The starting design is an antibody Fv directed at subunit IIB of a PTS sugar transporter from Clostridia. Every complex described here is a model, and every binding outcome is computed rather than measured.

Target sequence: MKIITVCGMGLGTSLMMKMNIESVLKKLGKSAQIDNVDLGSIKGVDADLIIASKEMETRLNSLKCPKIFINNLIDQSELEQKLRDFFKN

Starting design: VH: EVKLVESGGGLVKPGGSLKLSCAASGFTLSSYFMSWIRQTPEKRLEWVATIAGYGSSAYYPDSVKGRFTISKDNARNTLYLQMSSLRSGDTALYYCTRLDYKTIAFDVWGQGTTVTVSS VL: DVLMTQTPLSLPVSLGDQASISCRSSQSLVGFGGIIDLEWYLQKPGQSPKLLIYKLSNRFSGVPDRFSGSGSGTDFTLKISRVEAEDLGVYYCFQNYYVPPTFGSGTKLEIK

Modelled complex:
């Protein structure tokens, strides 16, 4: 499973977002390859899921890949709920 | 009251090992990213480790990667730093810190625990 | 690693003076989203560091409005409009834009 992350903040914050996703996936018994992609490189991305900060929504809506938008990049509860919902199908 | 209390520091010879503890009170440890930051004798601040709230993802600078392990016991509300292969350059006051999720900054610091690596 | 250089290393002041502390990064801290993840911490004598400013210019809760942060690119400034005795100590800038996150060398604010 391949997850692409998109964050409008710095690389240190992008790492924290990745760490948050890794921890939640492990709690859910899942694993994924997680790569961060800047907004300028997102076109043509082939991934199973895009996870991005909420402010990116309007810039990513045209992509066909499934998307999860989160309000706080390091909020475990928000991410867990949205990933549980995603994995229900 | 939100509080962090470090313990477990001491004098250790080069190559030795030491485990630091940080007791958290006033908040649920599993809800927060936690870090260790150290202050050298020259008063420089250096980031040492960060762990995600659920505790299964951790990250380190190259200077300590492979020698230090951050972990947490969420049932005991306690953060740990396991240190091995200690060097004189690891001599410092070690702070436990909480990352606030609104500011994404270190909003709570403990008083620190001193590690001295000396022959 | 991103080097954070603070000047001056020591800043002697009289109470009531304006103080200005500079922090310079070896690389631009401006992300493609325009947010600058620069922070300021104060360590008073005998205490642990405390958060003052986050995301360049936002005062943390309880921080007096005499503190202000500003800057762009690689050059950042913390200003104290009227220094009080409780403001004395060592000020550190901090970046979390690049990995590893790094602190500045520190600026000691002290009485003349």
């Amino acid at each position: 499973m391949k997850i692409i992350t998109v964050c409008g903040m710095g690389l240190g914050t992008s790492l924290m977002m990745k760490m948050n996703i890794e921890s939640v996936l492990k709690k859910l018994g899942k694993s994924a390859q997680i790569d961060n992609v800047d907004l300028g490189s997102i076109k043509g991305v082939d991934a199973d899921l895009i996870i991005a900060s909420k402010e990116m929504e309007t810039r990513l809506n045209s992509l066909k890949c499934p998307k999860i938008f989160i309000n706080n990049l390091i909020d475990q509860s928000e991410l867990e709920q949205k990933l549980r919902d995603f994995f229900k199908n | 009251e939100v509080k962090l209390v470090e313990s477990g520091g001491g004098l250790v010879k080069p190559g030795g090992s030491l485990k630091l503890s940080c007791a958290a009170s006033g908040f649920t440890l599993s809800s927060y990213f936690m870090s260790w930051i150290r202050q050298t004798p020259e008063k420089r601040l250096e980031w040492v480790a960060t762990i995600a709230g659920y505790g299964s993802s951790a990250y380190y600078p190259d200077s300590v990667k492979g020698r230090f392990t951050i972990s947490k016991d969420n049932a005991r509300n306690t953060l740990y730093l396991q240190m091995s292969s200690l060097r004189s350059g690891d001599t410092a006051l070690y702070y436990c810190t909480r990352l606030d999720y609104k500011t994404i900054a270190f909003d709570v610091w403990g008083q620190g625990t001193t590690v001295t690596v000396s022959s | 690693d991103v080097l954070m250089t603070q000047t001056p290393l020591s800043l002697p002041v009289s109470l009531g003076d304006q103080a200005s502390i500079s922090c310079r990064s070896s690389q631009s801290l401006v992300g493609f989203g325009g947010i600058i993840d620069l922070e300021w911490y104060l360590q008073k004598p005998g205490q642990s560091p405390k958060l003052l400013i986050y995301k360049l210019s936002n005062r943390f809760s309880g921080v007096p409005d005499r503190f202000s942060g500003s800057g762009s690119g690689t050059d950042f400034t913390l200003k104290i409009s009227r220094v009080e005795a409780e403001d004395l100590g060592v000020y550190y800038c901090f970046q979390n834009y690049y990995v590893p996150p790094t602190f500045g060398s520190g600026t000691k604010l002290e009485i003349k």

Numbering runs sequentially along each chain. Binder residues carry VH or VL, and all others belong to the target. VH lies along the target helix bearing Met16, Met19 and Ser23 and reaches across to Ile74 and Gln76. VL meets the stretch from Gly8 to Gly12, partly through backbone hydrogen bonds. Each trial modifies the best design so far, called the reference.

## Trial 1: VH Y59E

With VH Y59E, predicted binding comes out stronger than for the starting design. In CDR-H2, glutamate rests against Leu15 and Met19 as tyrosine did. Its methylene groups may supply enough nonpolar surface, but the contacts do not explain the gain. This variant becomes the reference.

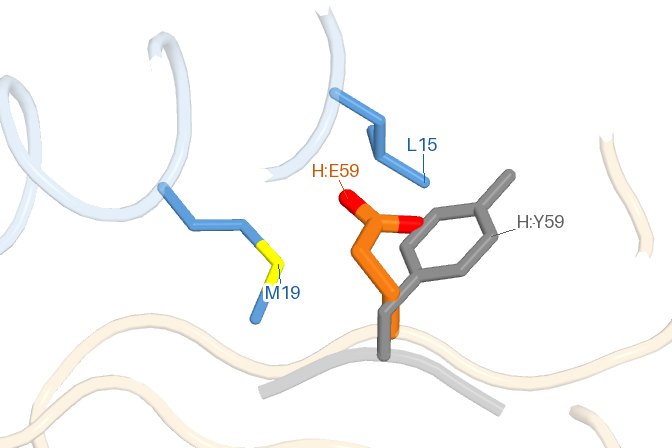
VH Y59E beside Leu15 and Met19, with the old side chain gray, the new one orange and target residues blue. In every panel, a dashed line is a polar contact in that particular model; only those that persist from model to model count as bonds in the text.

## Trial 2: VH S56K + VL D37S

The pair VH S56K + VL D37S is predicted to destabilize binding severely. In the reference, VH Ser56 hydrogen-bonds to Ser23 and lies against Lys26, while VL Asp37 grazes Thr13. The variant cannot be placed reliably on the target. Repulsion between the new lysine and Lys26 is plausible, but neither substitution is tested alone.

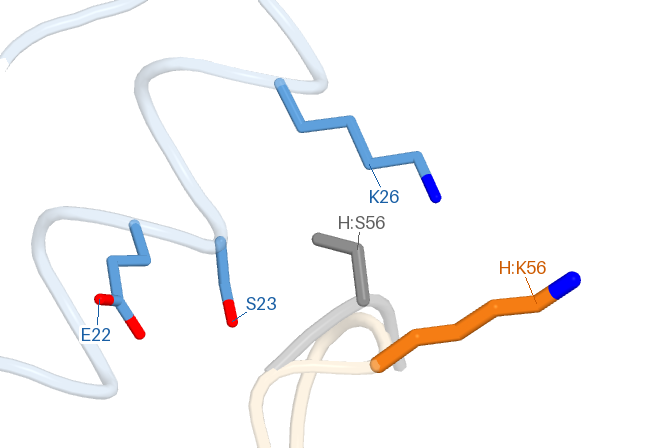
VH S56K with target Glu22, Ser23 and Lys26.

## Trial 3: VH F106M + VL G31P

If VH F106M + VL G31P is made, the binder is expected to bind better. VL Gly31 only brushed Gly8, whereas proline sets its ring against Met9 and may stiffen CDR-L1. Neither side chain at VH 106 keeps steady contact with the target, though an indirect effect is possible. Credit cannot be divided, and both are carried forward.

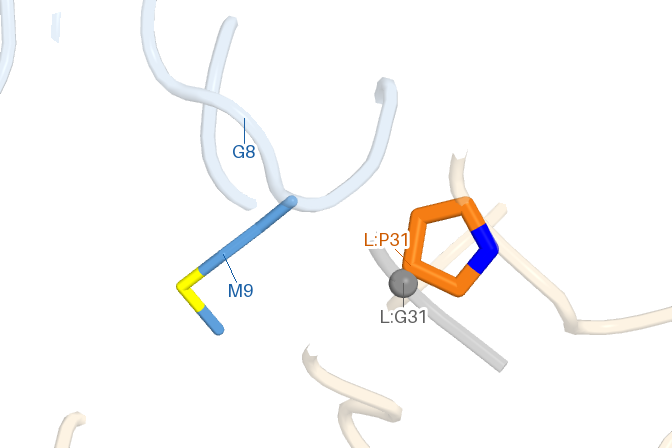
VL G31P with target Gly8 and Met9.

## Trial 4: VH K102Q

The VH K102Q variant is a worse predicted binder than the reference. Lysine and glutamine alike only skim Asn72 from CDR-H3, and neighboring residues even gain contacts. The lost positive charge may matter, but the contacts offer no explanation.

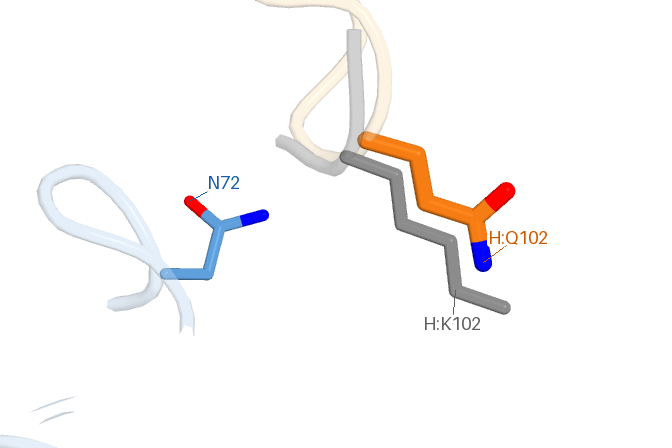
VH K102Q near target Asn72.

## Trial 5: VL G33L

With VL G33L, computed binding is about equal to that of the reference. Leucine preserves the backbone hydrogen bond to Gly8 and reaches Glu55 and Met56, while VL Asp37 and VL Tyr97 lose touch with Met9. These changes may cancel, and glycine stays.

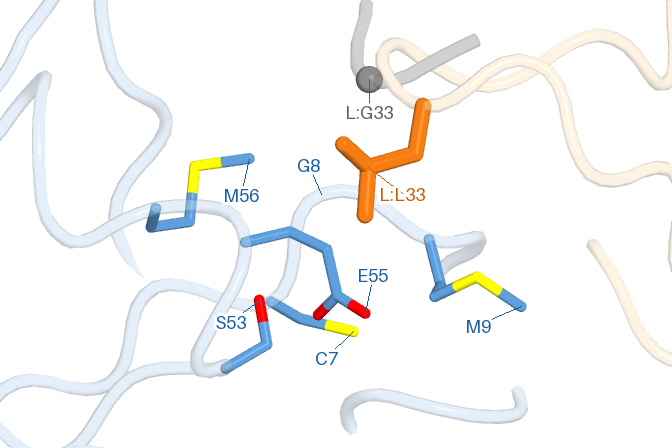
VL G33L with target Gly8, Glu55, Met56 and nearby residues.

## Trial 6: VL N96L

VL N96L is predicted to stabilize binding. This CDR-L3 position keeps its backbone hydrogen bond and contact with Gly12, and leucine additionally nestles against Thr13 and Met16. A hydrocarbon side chain probably suits methionine better than an amide does, outweighing the lost hydrogen bond from VL Asp37 to Thr13. The substitution joins the reference.

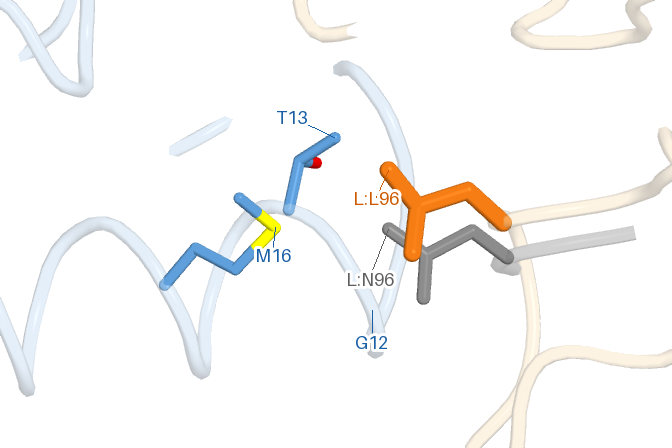
VL N96L with target Gly12, Thr13 and Met16.

## Trial 7: VH Y101H + VL D37L

If VH Y101H + VL D37L is made, the binder is expected to bind far worse. The smaller histidine retains Ile74 and Asp75 but gives up Asn72, and nearby VH Ile104 loses Met16 and Ile74. VL Leu37 adds Thr13 to its Met9 contact. Looser CDR-H3 packing may be the cost, although either substitution could cause it.

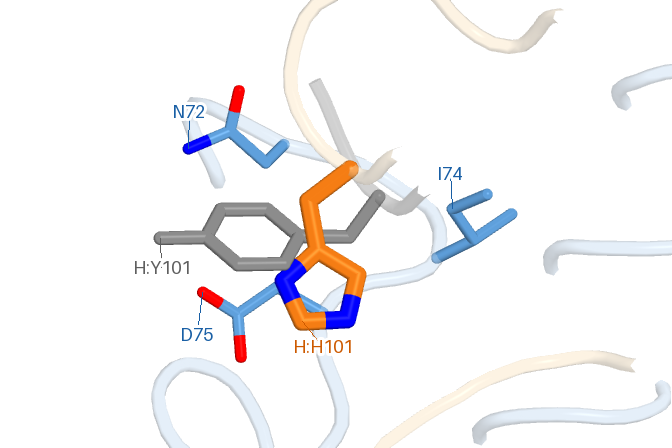
VH Y101H with target Asn72, Ile74 and Asp75.

## Trial 8: VH S56G + VH D107S

The VH S56G + VH D107S variant is a poorer binder than the reference in the model. Glycine forfeits the serine's hydrogen bond to Ser23 and most contact with Lys26, though the VH Gly55 backbone now bonds to Ser23. VH 107 has no lasting target contact in either form. This trial alone cannot assign the loss.

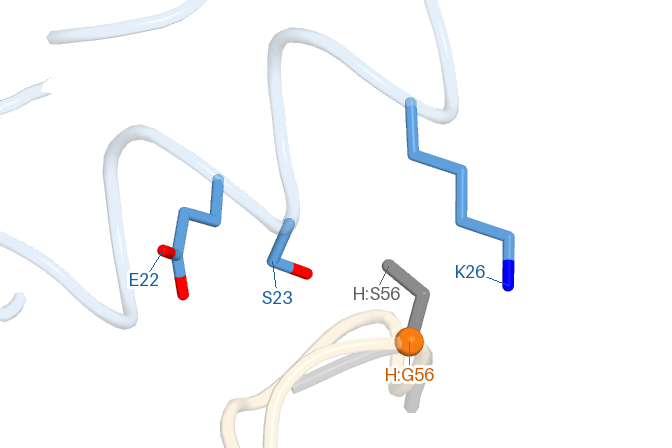
VH S56G, from the paired variant, with target Glu22, Ser23 and Lys26.

## Trial 9: VH A52L

With VH A52L, predicted binding comes out far weaker. Alanine in CDR-H2 sits directly against Met19, and with leucine the model finds no dependable arrangement of the complex. The likely reason is that the space against the helix fits little more than a methyl group.

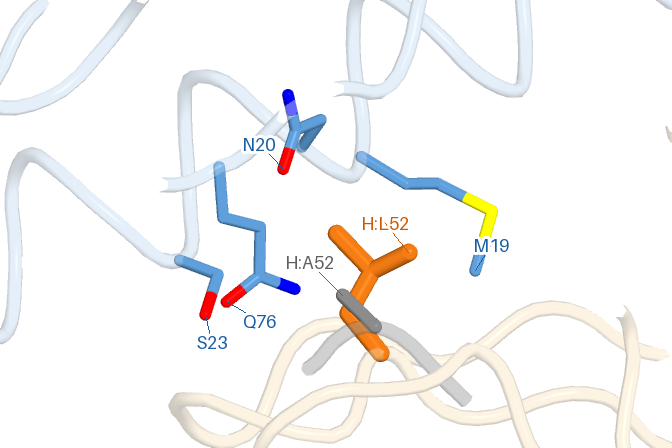
VH A52L with target Met19, Asn20, Ser23 and Gln76.

## Trial 10: VH L99K

VH L99K is computed to destabilize binding. Leucine in CDR-H3 spans Met16 and Ile74, whereas lysine keeps only Met16, and VH Ile104 and VL Tyr97 both lose Met9. A charged group is probably unwelcome on this nonpolar patch.

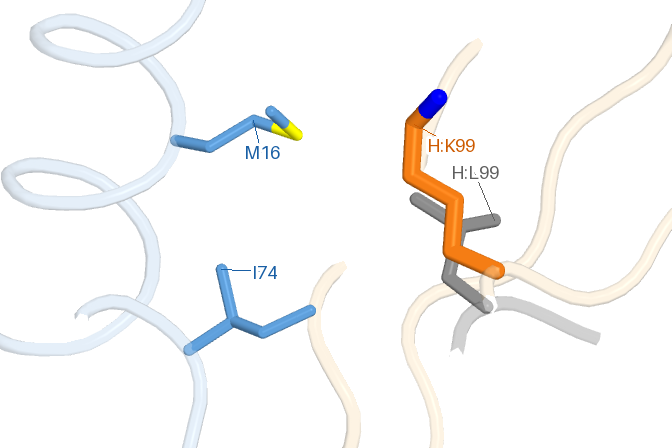
VH L99K with target Met16 and Ile74.

## Trial 11: VH S56G

If VH S56G is made alone, the binder is expected to bind about equally well. The VH Gly55 backbone again takes over the hydrogen bond to Ser23, which may compensate for the missing hydroxyl. This points to VH D107S, alone or in combination, as the liability in trial 8, perhaps through CDR-H3 shape. The reference keeps serine.

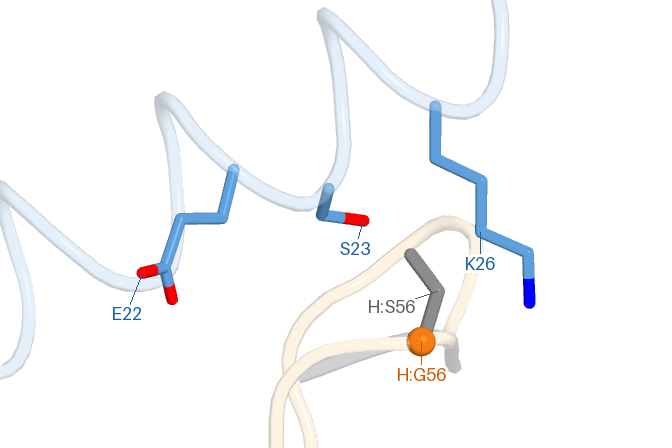
VH S56G on its own, with target Glu22, Ser23 and Lys26.

## Trial 12: VH I51M + VL F32L

The VH I51M + VL F32L variant is a far worse predicted binder than the reference. VL Leu32 keeps Leu39 and the backbone bond to Gly8 and adds a backbone bond to Arg59, but loses the packing that phenylalanine made against Gly8. VH 51 remains marginal to Met19. A flat ring may cover glycine better, though methionine could also disturb CDR-H2.

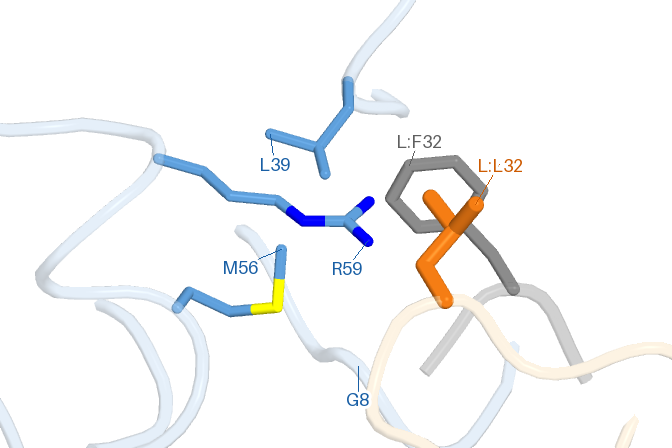
VL F32L with target Gly8, Leu39, Met56 and Arg59.

## Trial 13: VH E59L

With VH E59L, modeled binding comes out weaker. Leucine still meets Leu15 and Met19, but VH Thr50 loses Met19, and the backbone bonds from VL Gly33 to Gly8 and VL Leu96 to Gly12 disappear. Glutamate outperforms both tyrosine and leucine here, so nonpolar neighbors do not necessarily call for a nonpolar side chain.

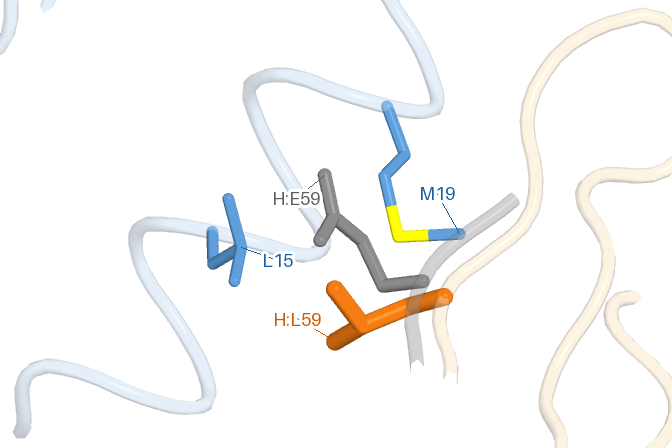
VH E59L with target Leu15 and Met19.

## Trial 14: VH S31L + VH L99I

The pair VH S31L + VH L99I is predicted to be roughly neutral for binding. VH Leu31 in CDR-H1 extends a faint contact with Gln76 to Ser77, while VH Ile99 holds Met16 but lets go of Ile74. Lysine also lost Ile74, so its charge may be what hurt, unless VH Leu31 masks a loss here. Neither substitution is kept.

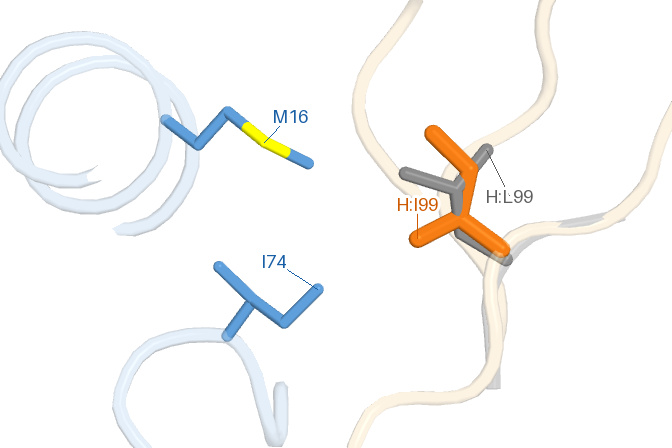
VH L99I with target Met16 and Ile74.

## Trial 15: VH S57L + VL G34F

If VH S57L + VL G34F is made, the binder is expected to bind much worse. VH Leu57 leans on Glu22 and Ser23 but surrenders the serine's hydrogen bond to Glu22 and its Met19 contact, and VH Ser56 loses its bond to Ser23. VL 34 trades a slight touch on Gly8 for contact with Arg59. Disrupted polar pairing is a plausible cause, as is strain from replacing a loop glycine.

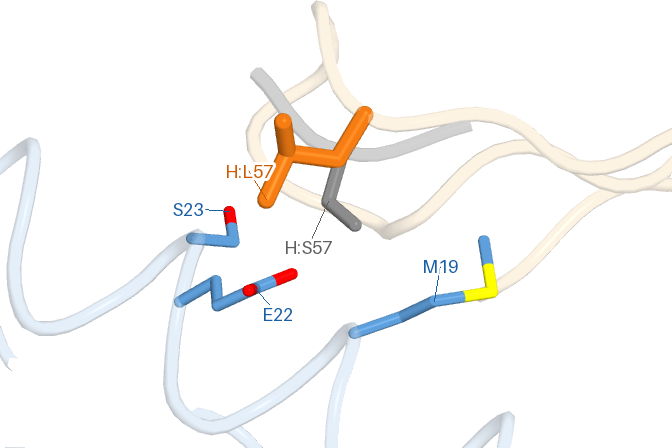
VH S57L with target Met19, Glu22 and Ser23.

## Trial 16: VH Y54E + VL G33K

The VH Y54E + VL G33K variant is a far poorer predicted binder than the reference. VH Tyr54 lies against Ser23, Val24, Lys27, Gln76 and Glu80, hydrogen-bonding to Lys27 and Glu80. Glutamate retains the backbone bonds to Ser23 and Gln76 and forms a salt bridge with Lys27, but sheds the packing. VL Lys33 reaches Glu55 and loses the backbone bond to Gly8. Either loss could outweigh the new contacts.

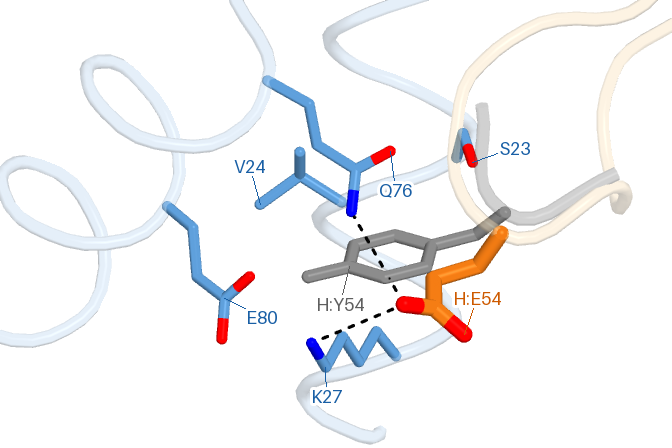
VH Y54E with target Ser23, Val24, Lys27, Gln76 and Glu80.

## The final design and its target

The best design is the one from trial 6, carrying VH Y59E + VH F106M + VL G31P + VL N96L. It is predicted to bind far better than the start, and its interface is modeled with confidence.

Final design: VH: EVKLVESGGGLVKPGGSLKLSCAASGFTLSSYFMSWIRQTPEKRLEWVATIAGYGSSAEYPDSVKGRFTISKDNARNTLYLQMSSLRSGDTALYYCTRLDYKTIAMDVWGQGTTVTVSS VL: DVLMTQTPLSLPVSLGDQASISCRSSQSLVPFGGIIDLEWYLQKPGQSPKLLIYKLSNRFSGVPDRFSGSGSGTDFTLKISRVEAEDLGVYYCFQLYYVPPTFGSGTKLEIK

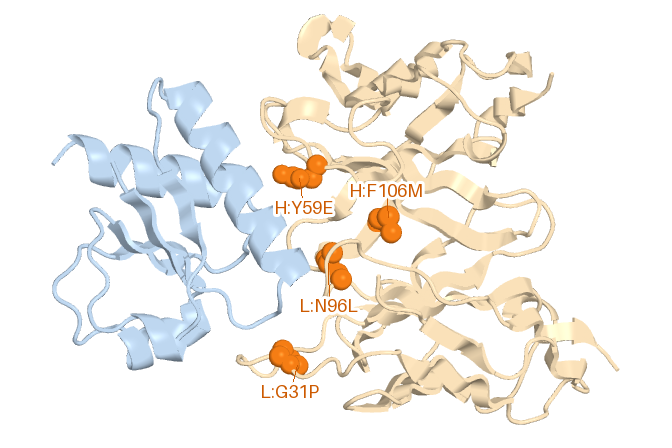
The whole final complex, with the target pale blue, the binder pale orange and side chains that differ from the start as orange spheres.

The predictions favor nonpolar cover for Met9, Met16, Met19 and Ile74, supplied by VH Phe33, VH Leu99, VH Ile104, VL Pro31 and VL Leu96. They also favor keeping the backbone bonds from VL to Gly8, Leu11 and Gly12. Along the helix, the preferred residues are a small alanine at VH 52 and glutamate at VH 59, while VH 56 accepts serine or glycine.

On the weaker evidence of paired substitutions, the models favor retaining the aromatic rings of VH Tyr54, VH Tyr101 and VL Phe32, the hydroxyl of VH Ser57 facing Glu22, and aspartate at VH 107. They argue against bulk at VH 52, lysine at VH 99, leucine at VH 59 and glutamine in place of VH Lys102.